# Side-chain replacements in a minibinder against a glutathione-dependent peroxiredoxin

The target was a glutathione-dependent peroxiredoxin from a Gammaproteobacteria bacterium, a member of an enzyme family that reduces peroxides. The binder was a 63-residue protein with three helices.

Target sequence: MKIECEKTMPEGTFTIMTESGPDQISTDELFKNKTVVLVCVPGAYTPTCSVHHLPGYIESTEQFFSKGVNTIAFMAVNDIFVMNAWGNDQGAGDKVMMLADGNGEYVEKLGLEMDARNFGMGTRGQRFAIVIKNGIVKHIAVEEPGEFNVTKATSILESI

Starting binder sequence: QELRPDFTEEEFFDVIFRFYVEKLDVKDEEKARKELRRFAPFLYRLYRRNGNKEEDVYEFLLL

Predicted complex (target, then binder):
């Protein structure tokens, strides 16, 4: 069943990179008592993700935080080594948290998978952005195929 | 401008680059050109192998 406004985000875990190496973060740790903008991309290093999507959020960090967002997180169906390398290459730092949904389990719970086998990418997540307050969906934007507009940082800022 | 099966790789690149810059309102064209150059050979072969389907090319660019 597809996630939608006013629903609770499913329980799950993501892989993150810490100073001590790979570790897990639960949805409770991520969402409880926080306002989070969770962005999913079809993959780290893909053209639009790298040229526009992630940089746009990094550029807009102060605007999000001034509106009460505690965390901006990017997720993708990639392993944590790839997600970490991509975040470092882009200068995500403390501005954007990089989350690996390496087995596609969380995106499947959301009902937002995408078949990317035509490009040799297997099953991935669709491009989406969700504004979450204390684990509850307050705004959700999912791109139509071949579009890039509703998930941009500027578009999501207008929703909050 | 539409893609054509008889384009050279360079002609192909010029069209997809213009599409990319315009569609995404790219501000740093030098960075975008460098990044897009990395994908151009793959996309050129994809286009020619898959029956000249330009929608596959543009869908990939928007990943």
């Amino acid at each position: 069943m597809k996630i939608e406004c006013e629903k609770t985000m499913p329980e799950g875990t993501f892989t993150i990179m810490t100073e001590s190496g790979p570790d897990q973060i639960s949805t409770d740790e991520l969402f409880k008592n926080k306002t989070v903008v969770l962005v999913c991309v079809p993959g780290a290093y893909t053209p639009t993700c790298s040229v526009h999507h992630l940089p746009g959020y990094i550029e807009s960090t102060e605007q999000f935080f001034s509106k009460g967002v505690n965390t901006i997180a990017f997720m993708a169906v990639n392993d944590i080594f790839v997600m970490n390398a991509w975040g470092n290459d882009q200068g995500a730092g403390d501005k954007v948290m990089m989350l690996a949904d390496g087995n596609g389990e969380y995106v499947e719970k959301l009902g937002l998978e995408m078949d990317a086998r035509n490009f040799g990418m297997g099953t991935r997540g669709q491009r989406f952005a969700i504004v979450i307050k204390n684990g509850i969906v307050k705004h959700i934007a999912v791109e139509e195929p071949g579009e890039f507009n509703v998930t941009k940082a500027t578009s999501i800022l207008e929703s909050i | 401008q539409e893609l054509r099966p008889d384009f050279t790789e360079e002609e192909f690149f010029d069209v997809i680059f213009r599409f990319y810059v315009e569609k995404l309102d790219v501000k740093d064209e030098e960075k975008a050109r460098k990044e897009l150059r990395r994908f151009a050979p793959f996309l050129y072969r994809l286009y020619r192998r898959n029956g000249n389907k330009e929608e596959d090319v543009y869908e990939f660019l928007l990943l």

The target's site comprised the stretch from Pro42 to His52, a loop bearing Asn118, Phe119 and Met121, and nearby Arg127 and Gly146 to Phe148. All structures and outcomes here came from a structural model and remain unverified predictions. Each design was built on and compared with the template, the best design up to that point.

## F39M/L63P

F39M/L63P was expected to be a much weaker binder, and no reliable pose emerged. In the template, the binder's terminal Leu63 lay against target Pro42, Thr46, Phe119 and Met121, with its backbone hydrogen-bonded to Thr46, Thr48, Cys49 and Arg127. Proline may have disturbed this arrangement, although binder Phe39, which covered target Pro47, changed too.

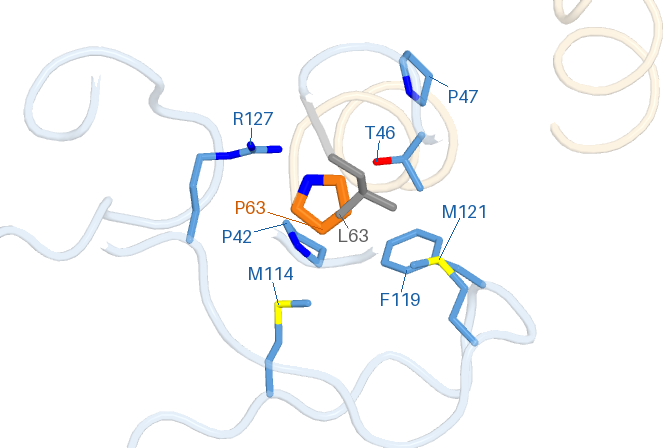
L63P near target Pro42, Thr46 and Phe119, with the old side chain gray, the new one orange and target residues blue. In every panel, a dashed line is a polar contact in that particular model; the discussion ignores those that don't recur across predictions.

## L46M/L63A

A weaker binder was expected from L46M/L63A, which also lacked a dependable pose. Binder Leu46 and Leu63 had both touched target Phe119. Alanine probably left the terminal pocket underfilled, but its effect could not be separated from the methionine's.

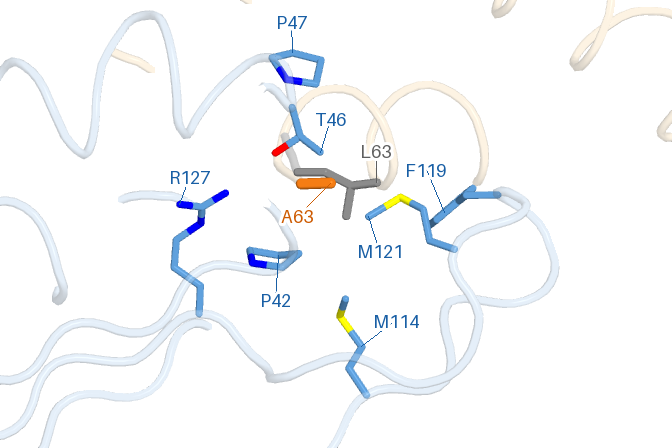
L63A near target Pro42, Phe119 and Met121.

## L24F/E35L

L24F/E35L was expected to bind about as well as the template and was not kept. Binder Phe24 met target Thr48, His52 and Phe148 as leucine had, and Leu35 stayed against target Val51. Some packing was gained nearby, perhaps offset by the loss of a backbone hydrogen bond to His52 and of the salt bridge from binder Lys23 to target Glu147.

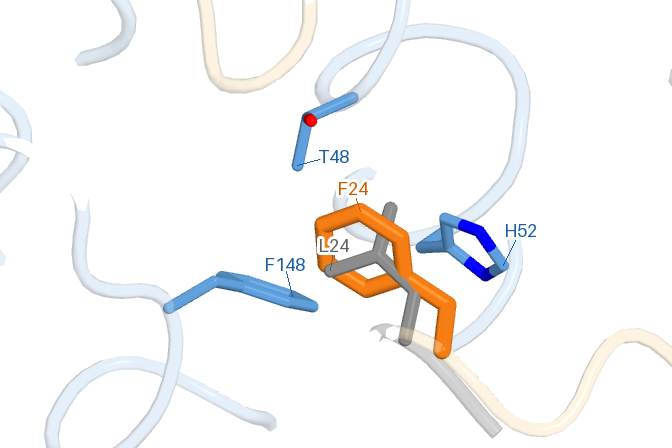
L24F beside target Thr48, His52 and Phe148.

## F60Y/L63I

F60Y/L63I was expected to be a weaker binder and could not be placed with confidence. Binder Phe60 had rested on target Pro47 and Phe119. Either a hydroxyl on that nonpolar surface or isoleucine's branch close to the hydrogen-bonded terminal backbone may have fitted poorly.

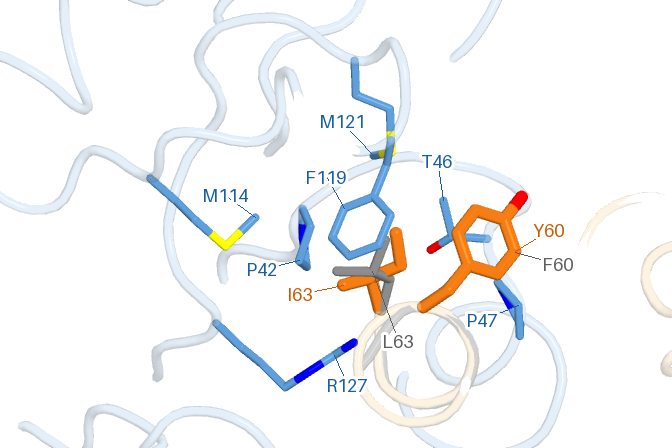
L63I and F60Y near target Thr46, Pro47 and Phe119.

## F39W/L46F

No appreciable change in binding was expected from F39W/L46F, so the template stood. Binder Trp39 and Phe46 kept their predecessors' partners, target Pro47 and Phe119 respectively, and the larger rings found no others. Binder Leu24 lost its contact with target Thr48 and its backbone bond to His52.

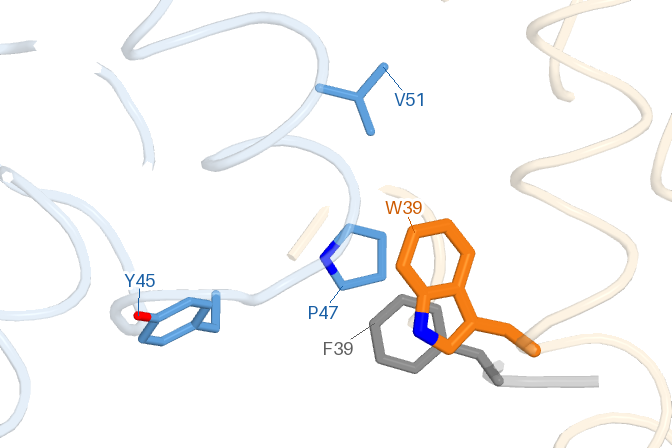
F39W near target Tyr45, Pro47 and Val51.

## V26T/L63F

V26T/L63F was expected to be a much stronger binder and became the template. Binder Val26 had only grazed target His52, whereas threonine, similar in shape but bearing a hydroxyl, packed and hydrogen-bonded there. Binder Phe63 kept leucine's packing partners and reached target Met114, suggesting a better-filled pocket, though its backbone bond to Thr48 disappeared. Binder Tyr20 now hydrogen-bonded to target Thr48. Either replacement, or both, could have supplied the gain.

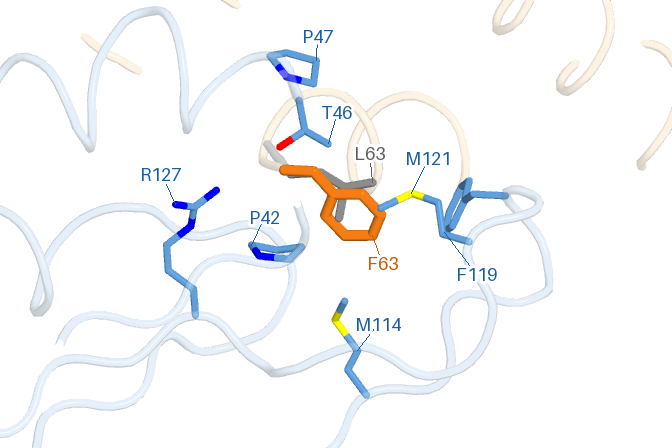
L63F among target Pro42, Met114, Phe119 and Met121.

## L24M/F60L

With L24M/F60L, the design was expected to be a weaker binder. Binder Met24 retained target His52 and Phe148 but lost Thr48. Binder Leu60 touched only target Phe119, whereas phenylalanine had also spanned Pro47 and Met121. Thinner nonpolar coverage was a plausible cause.

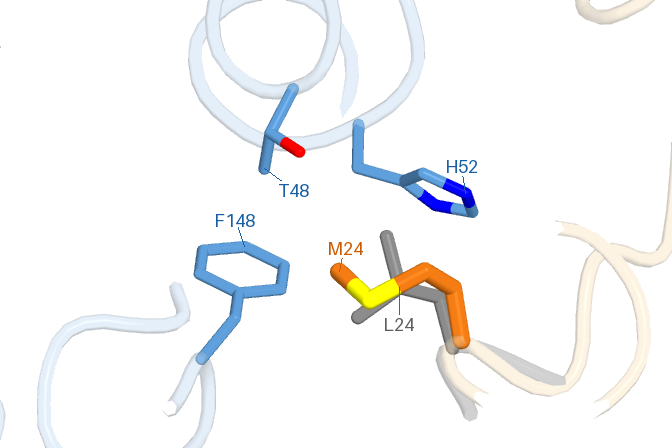
L24M beside target Thr48, His52 and Phe148.

## L62K/F63L

L62K/F63L was expected to give a far weaker binder, with no trustworthy pose. It removed the ring that reached target Met114 and put a positive charge near target Arg127. Because Leu63 had supported a pose in the starting design, the lysine probably contributed to the decline.

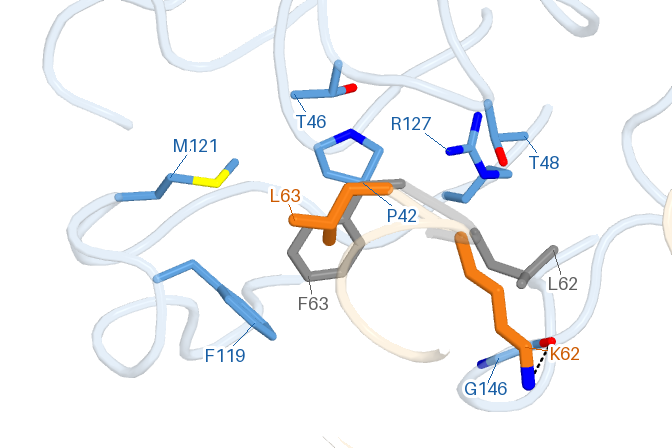
F63L and L62K near target Phe119, Arg127 and Gly146.

## Y20H/F60Y

The Y20H/F60Y design was expected to be a much weaker binder. Binder Tyr20 had hydrogen-bonded to target Thr48 and packed against Val51 and His52, but the smaller, more polar histidine scarcely reached them. Binder Tyr60 kept target Pro47 and Phe119 while losing Met121.

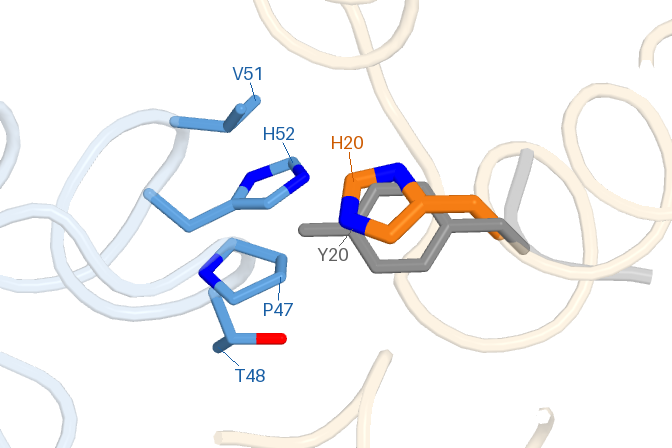
Y20H near target Thr48, Val51 and His52.

## D56E/F63Q

A far weaker binder was expected from D56E/F63Q. The longer binder Glu56 lost aspartate's hydrogen bond to target Asn118. Binder Gln63 preserved the terminal backbone bonds but no longer packed against target Thr46, Met114 or Met121, consistent with a polar amide suiting this pocket poorly.

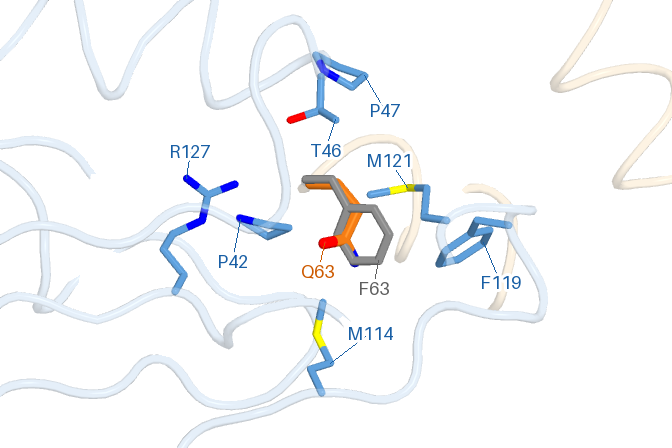
F63Q among target Pro42, Met114, Phe119 and Met121.

## F60W/F63Y

F60W/F63Y was likewise expected to be a much weaker binder. Binder Tyr63 reproduced phenylalanine's contacts, while Trp60 lost target Met121. The hydrogen bond from binder Tyr20 to target Thr48 and the packing of binder Phe39 on target Thr46 also disappeared. These changes did not clearly explain so large a decline; burying a hydroxyl or accommodating the bulky indole may have been costly.

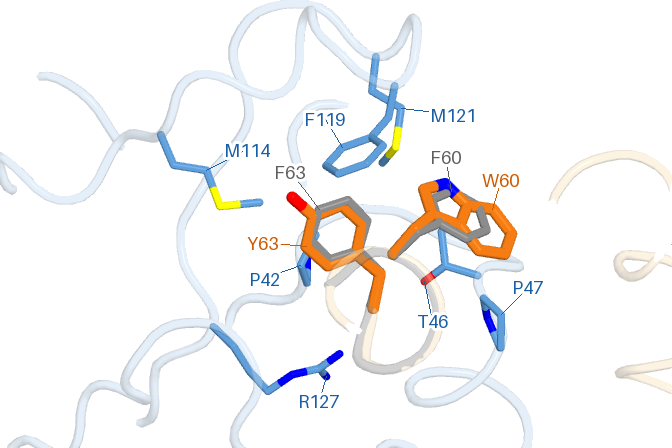
F63Y and F60W near target Pro47, Met114 and Phe119.

## L46R

L46R alone was expected to make a stronger binder, and it was carried forward. Binder Leu46 had touched only target Phe119. Arginine kept that contact, packed against target Asn118 and hydrogen-bonded to both its side chain and backbone. A long aliphatic stem with a polar tip apparently suited this mixed surface, outweighing the loss of binder Asn50's bond to Asn118 and binder Phe60's contact with target Met121.

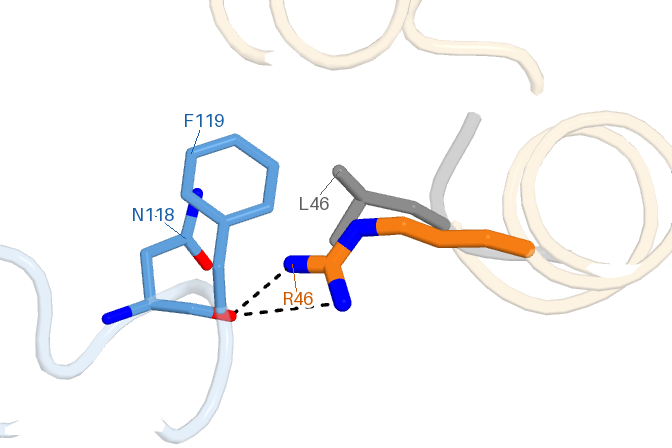
L46R beside target Asn118 and Phe119.

## G51I/N52V

G51I/N52V was expected to be a far weaker binder. Neither binder loop residue had touched the target steadily before. Binder Val52 now packed against target Asn118 and Phe119, and Ile51 brushed Asn118, but binder Arg46 lost its packing and side-chain bond there. Branched residues may have reshaped a turn that relied on the flexibility of glycine and asparagine.

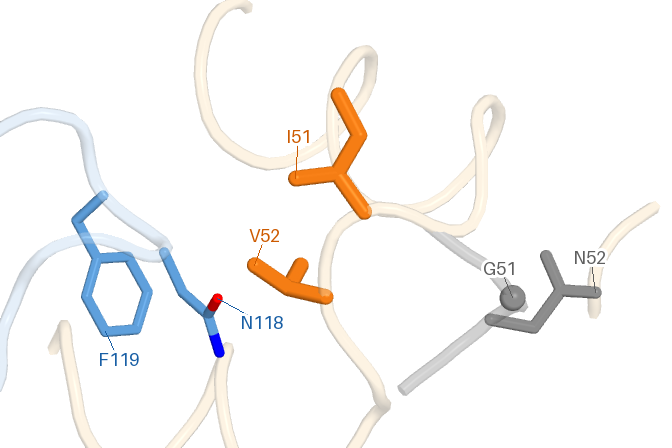
N52V and G51I near target Asn118 and Phe119, with the old binder laid onto the new pose.

## E35V/L62M

A stronger binder was expected from E35V/L62M, which became the template. Binder Val35 touched target Pro47 as well as Val51, placing a nonpolar group where glutamate had faced a nonpolar surface. Binder Met62 kept the backbone bond to target Arg127 and extended its packing from Gly146 to Glu147. Their separate contributions were unresolved.

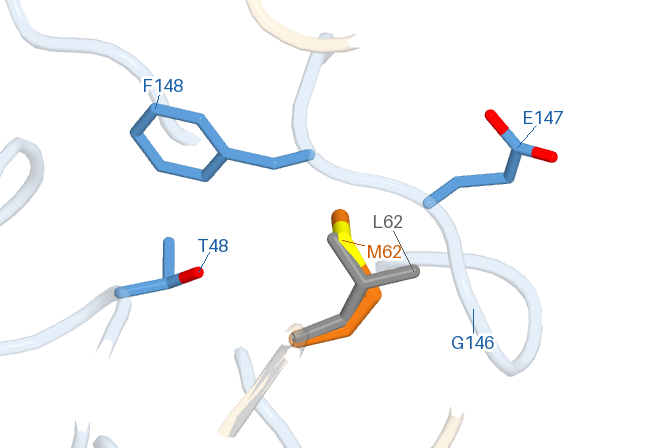
L62M near target Gly146, Glu147 and Phe148.

## F42A

The single replacement F42A was expected to yield a much weaker binder. Neither side chain at this position in the binder's second helix contacted the target steadily. However, binder Tyr20 lost packing on target Thr48, and binder Arg46 on target Asn118. The ring probably supported the binder's own fold and so positioned its interface residues.

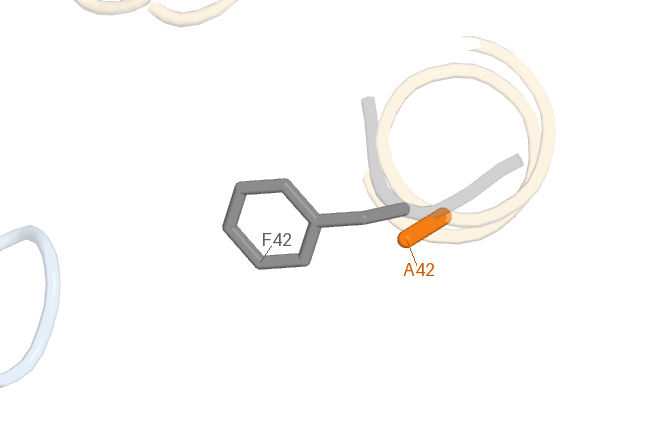
F42A, with no target residue close enough to be drawn.

## R4S/Y20F/P41R

R4S/Y20F/P41R was expected to be a stronger binder and was adopted as the template. Binder Phe20 gave up tyrosine's hydrogen bond to target Thr48 but added Pro47 to its packing against Thr48, Val51 and His52, suggesting that the ring mattered more than the hydroxyl. Binder positions 4 and 41 made no steady target contact before or after, although removing a helical proline may have helped the fold.

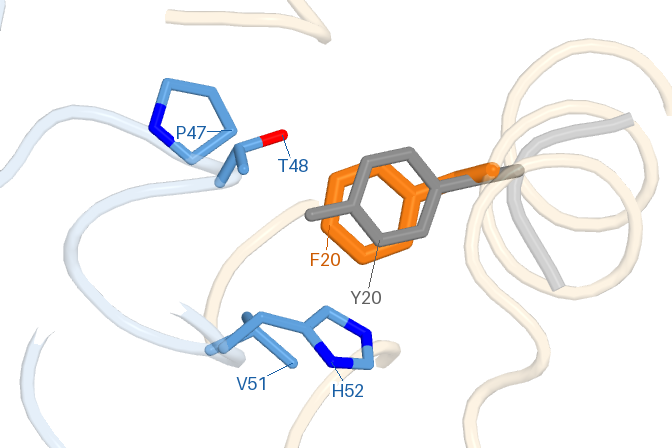
Y20F against target Pro47, Thr48, Val51 and His52.

## K23D/L24Q/D56G

For K23D/L24Q/D56G, the expectation was a far weaker binder. Binder Asp23 reversed the charge that had paired with target Glu147, and the salt bridge vanished. Binder Gly56 lost the hydrogen bond to target Asn118. Binder Gln24 gained a bond to target Lys152 but lost Thr48, which apparently did not compensate.

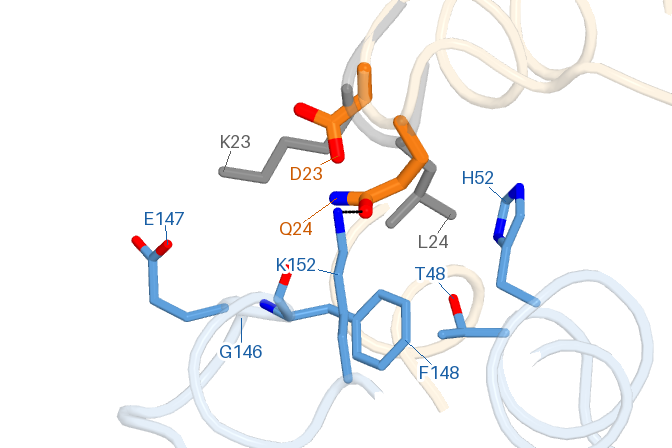
L24Q and K23D near target His52, Glu147 and Lys152.

## F39L/F63R

F39L/F63R was expected to be a much weaker binder. Binder Leu39 held target Pro47 but lost Thr46. Binder Arg63 kept the backbone bonds and reached target Ala116, yet left Met114 and Phe119. Its charge was probably unwelcome in this largely nonpolar pocket.

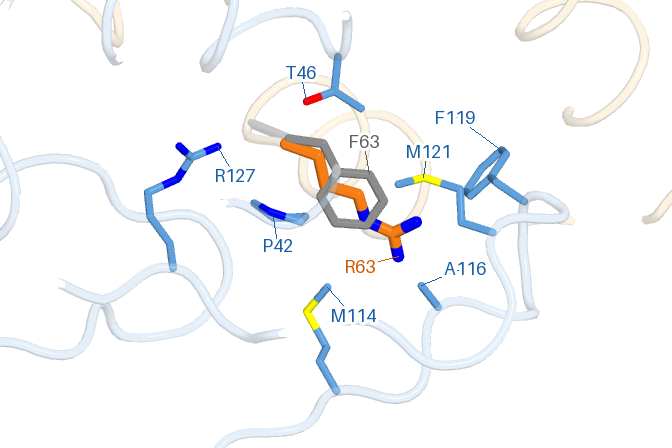
F63R near target Met114, Ala116 and Phe119.

## V35A/M62R

V35A/M62R was also expected to produce a far weaker binder. The shorter binder Ala35 touched target Pro47 instead of Val51. Binder Arg62 shifted from target Gly146 and Glu147 to Met114 and Pro145, while binder Arg46 loosened its hold on target Asn118. As with lysine at position 62, a positive charge near target Arg127 may have been unfavorable.

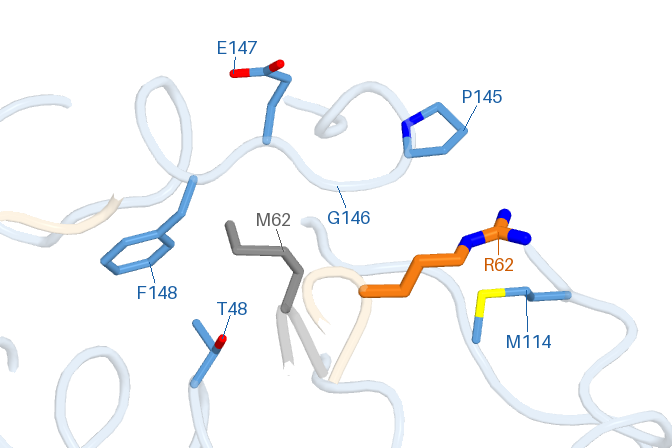
M62R near target Met114, Pro145, Gly146 and Glu147.

## The final design

The best design combined R4S/Y20F/V26T/E35V/P41R/L46R/L62M/L63F. It had a confidently predicted interface and was expected to be a much stronger binder than the starting design.

Final binder sequence: QELSPDFTEEEFFDVIFRFFVEKLDTKDEEKARKVLRRFARFLYRRYRRNGNKEEDVYEFLMF

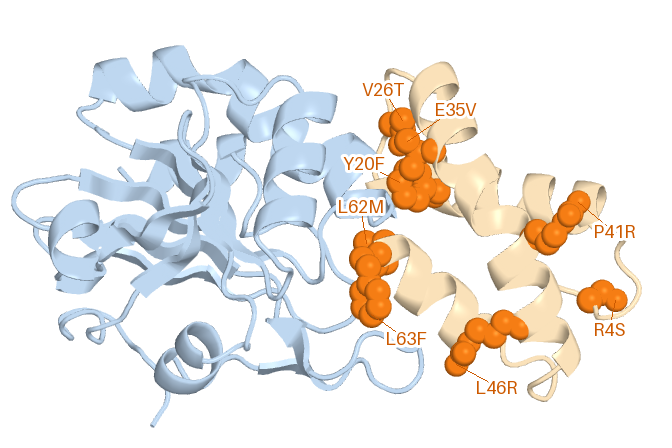
The whole final complex, with the target pale blue, the binder pale orange and side chains that differ from the start as orange spheres.

## What the target wanted from a binder

The predictions favored a binder terminus whose backbone hydrogen-bonded to target Thr46, Thr48, Cys49 and Arg127, with Phe63 filling the pocket formed by target Pro42, Met114, Phe119 and Met121. Around it, they favored phenylalanine at binder positions 20, 39 and 60 to cover target Pro47 and its surroundings, Leu24 against target His52 and Phe148, Val35 against target Val51, and an uncharged Met62 along target Gly146 and Glu147.

Polar side chains were favored where they had specific partners: binder Arg46 and Asp56 at target Asn118, binder Thr26 at target His52, and binder Lys23 at target Glu147.

The predictions argued against small, polar or charged residues at binder position 63, positive charge at 62, histidine at 20, departures from phenylalanine at 60, branched residues at 51 and 52, and removal of the Phe42 ring. Only L46R and F42A were tested alone, so the other preferences remained inferences from combined replacements.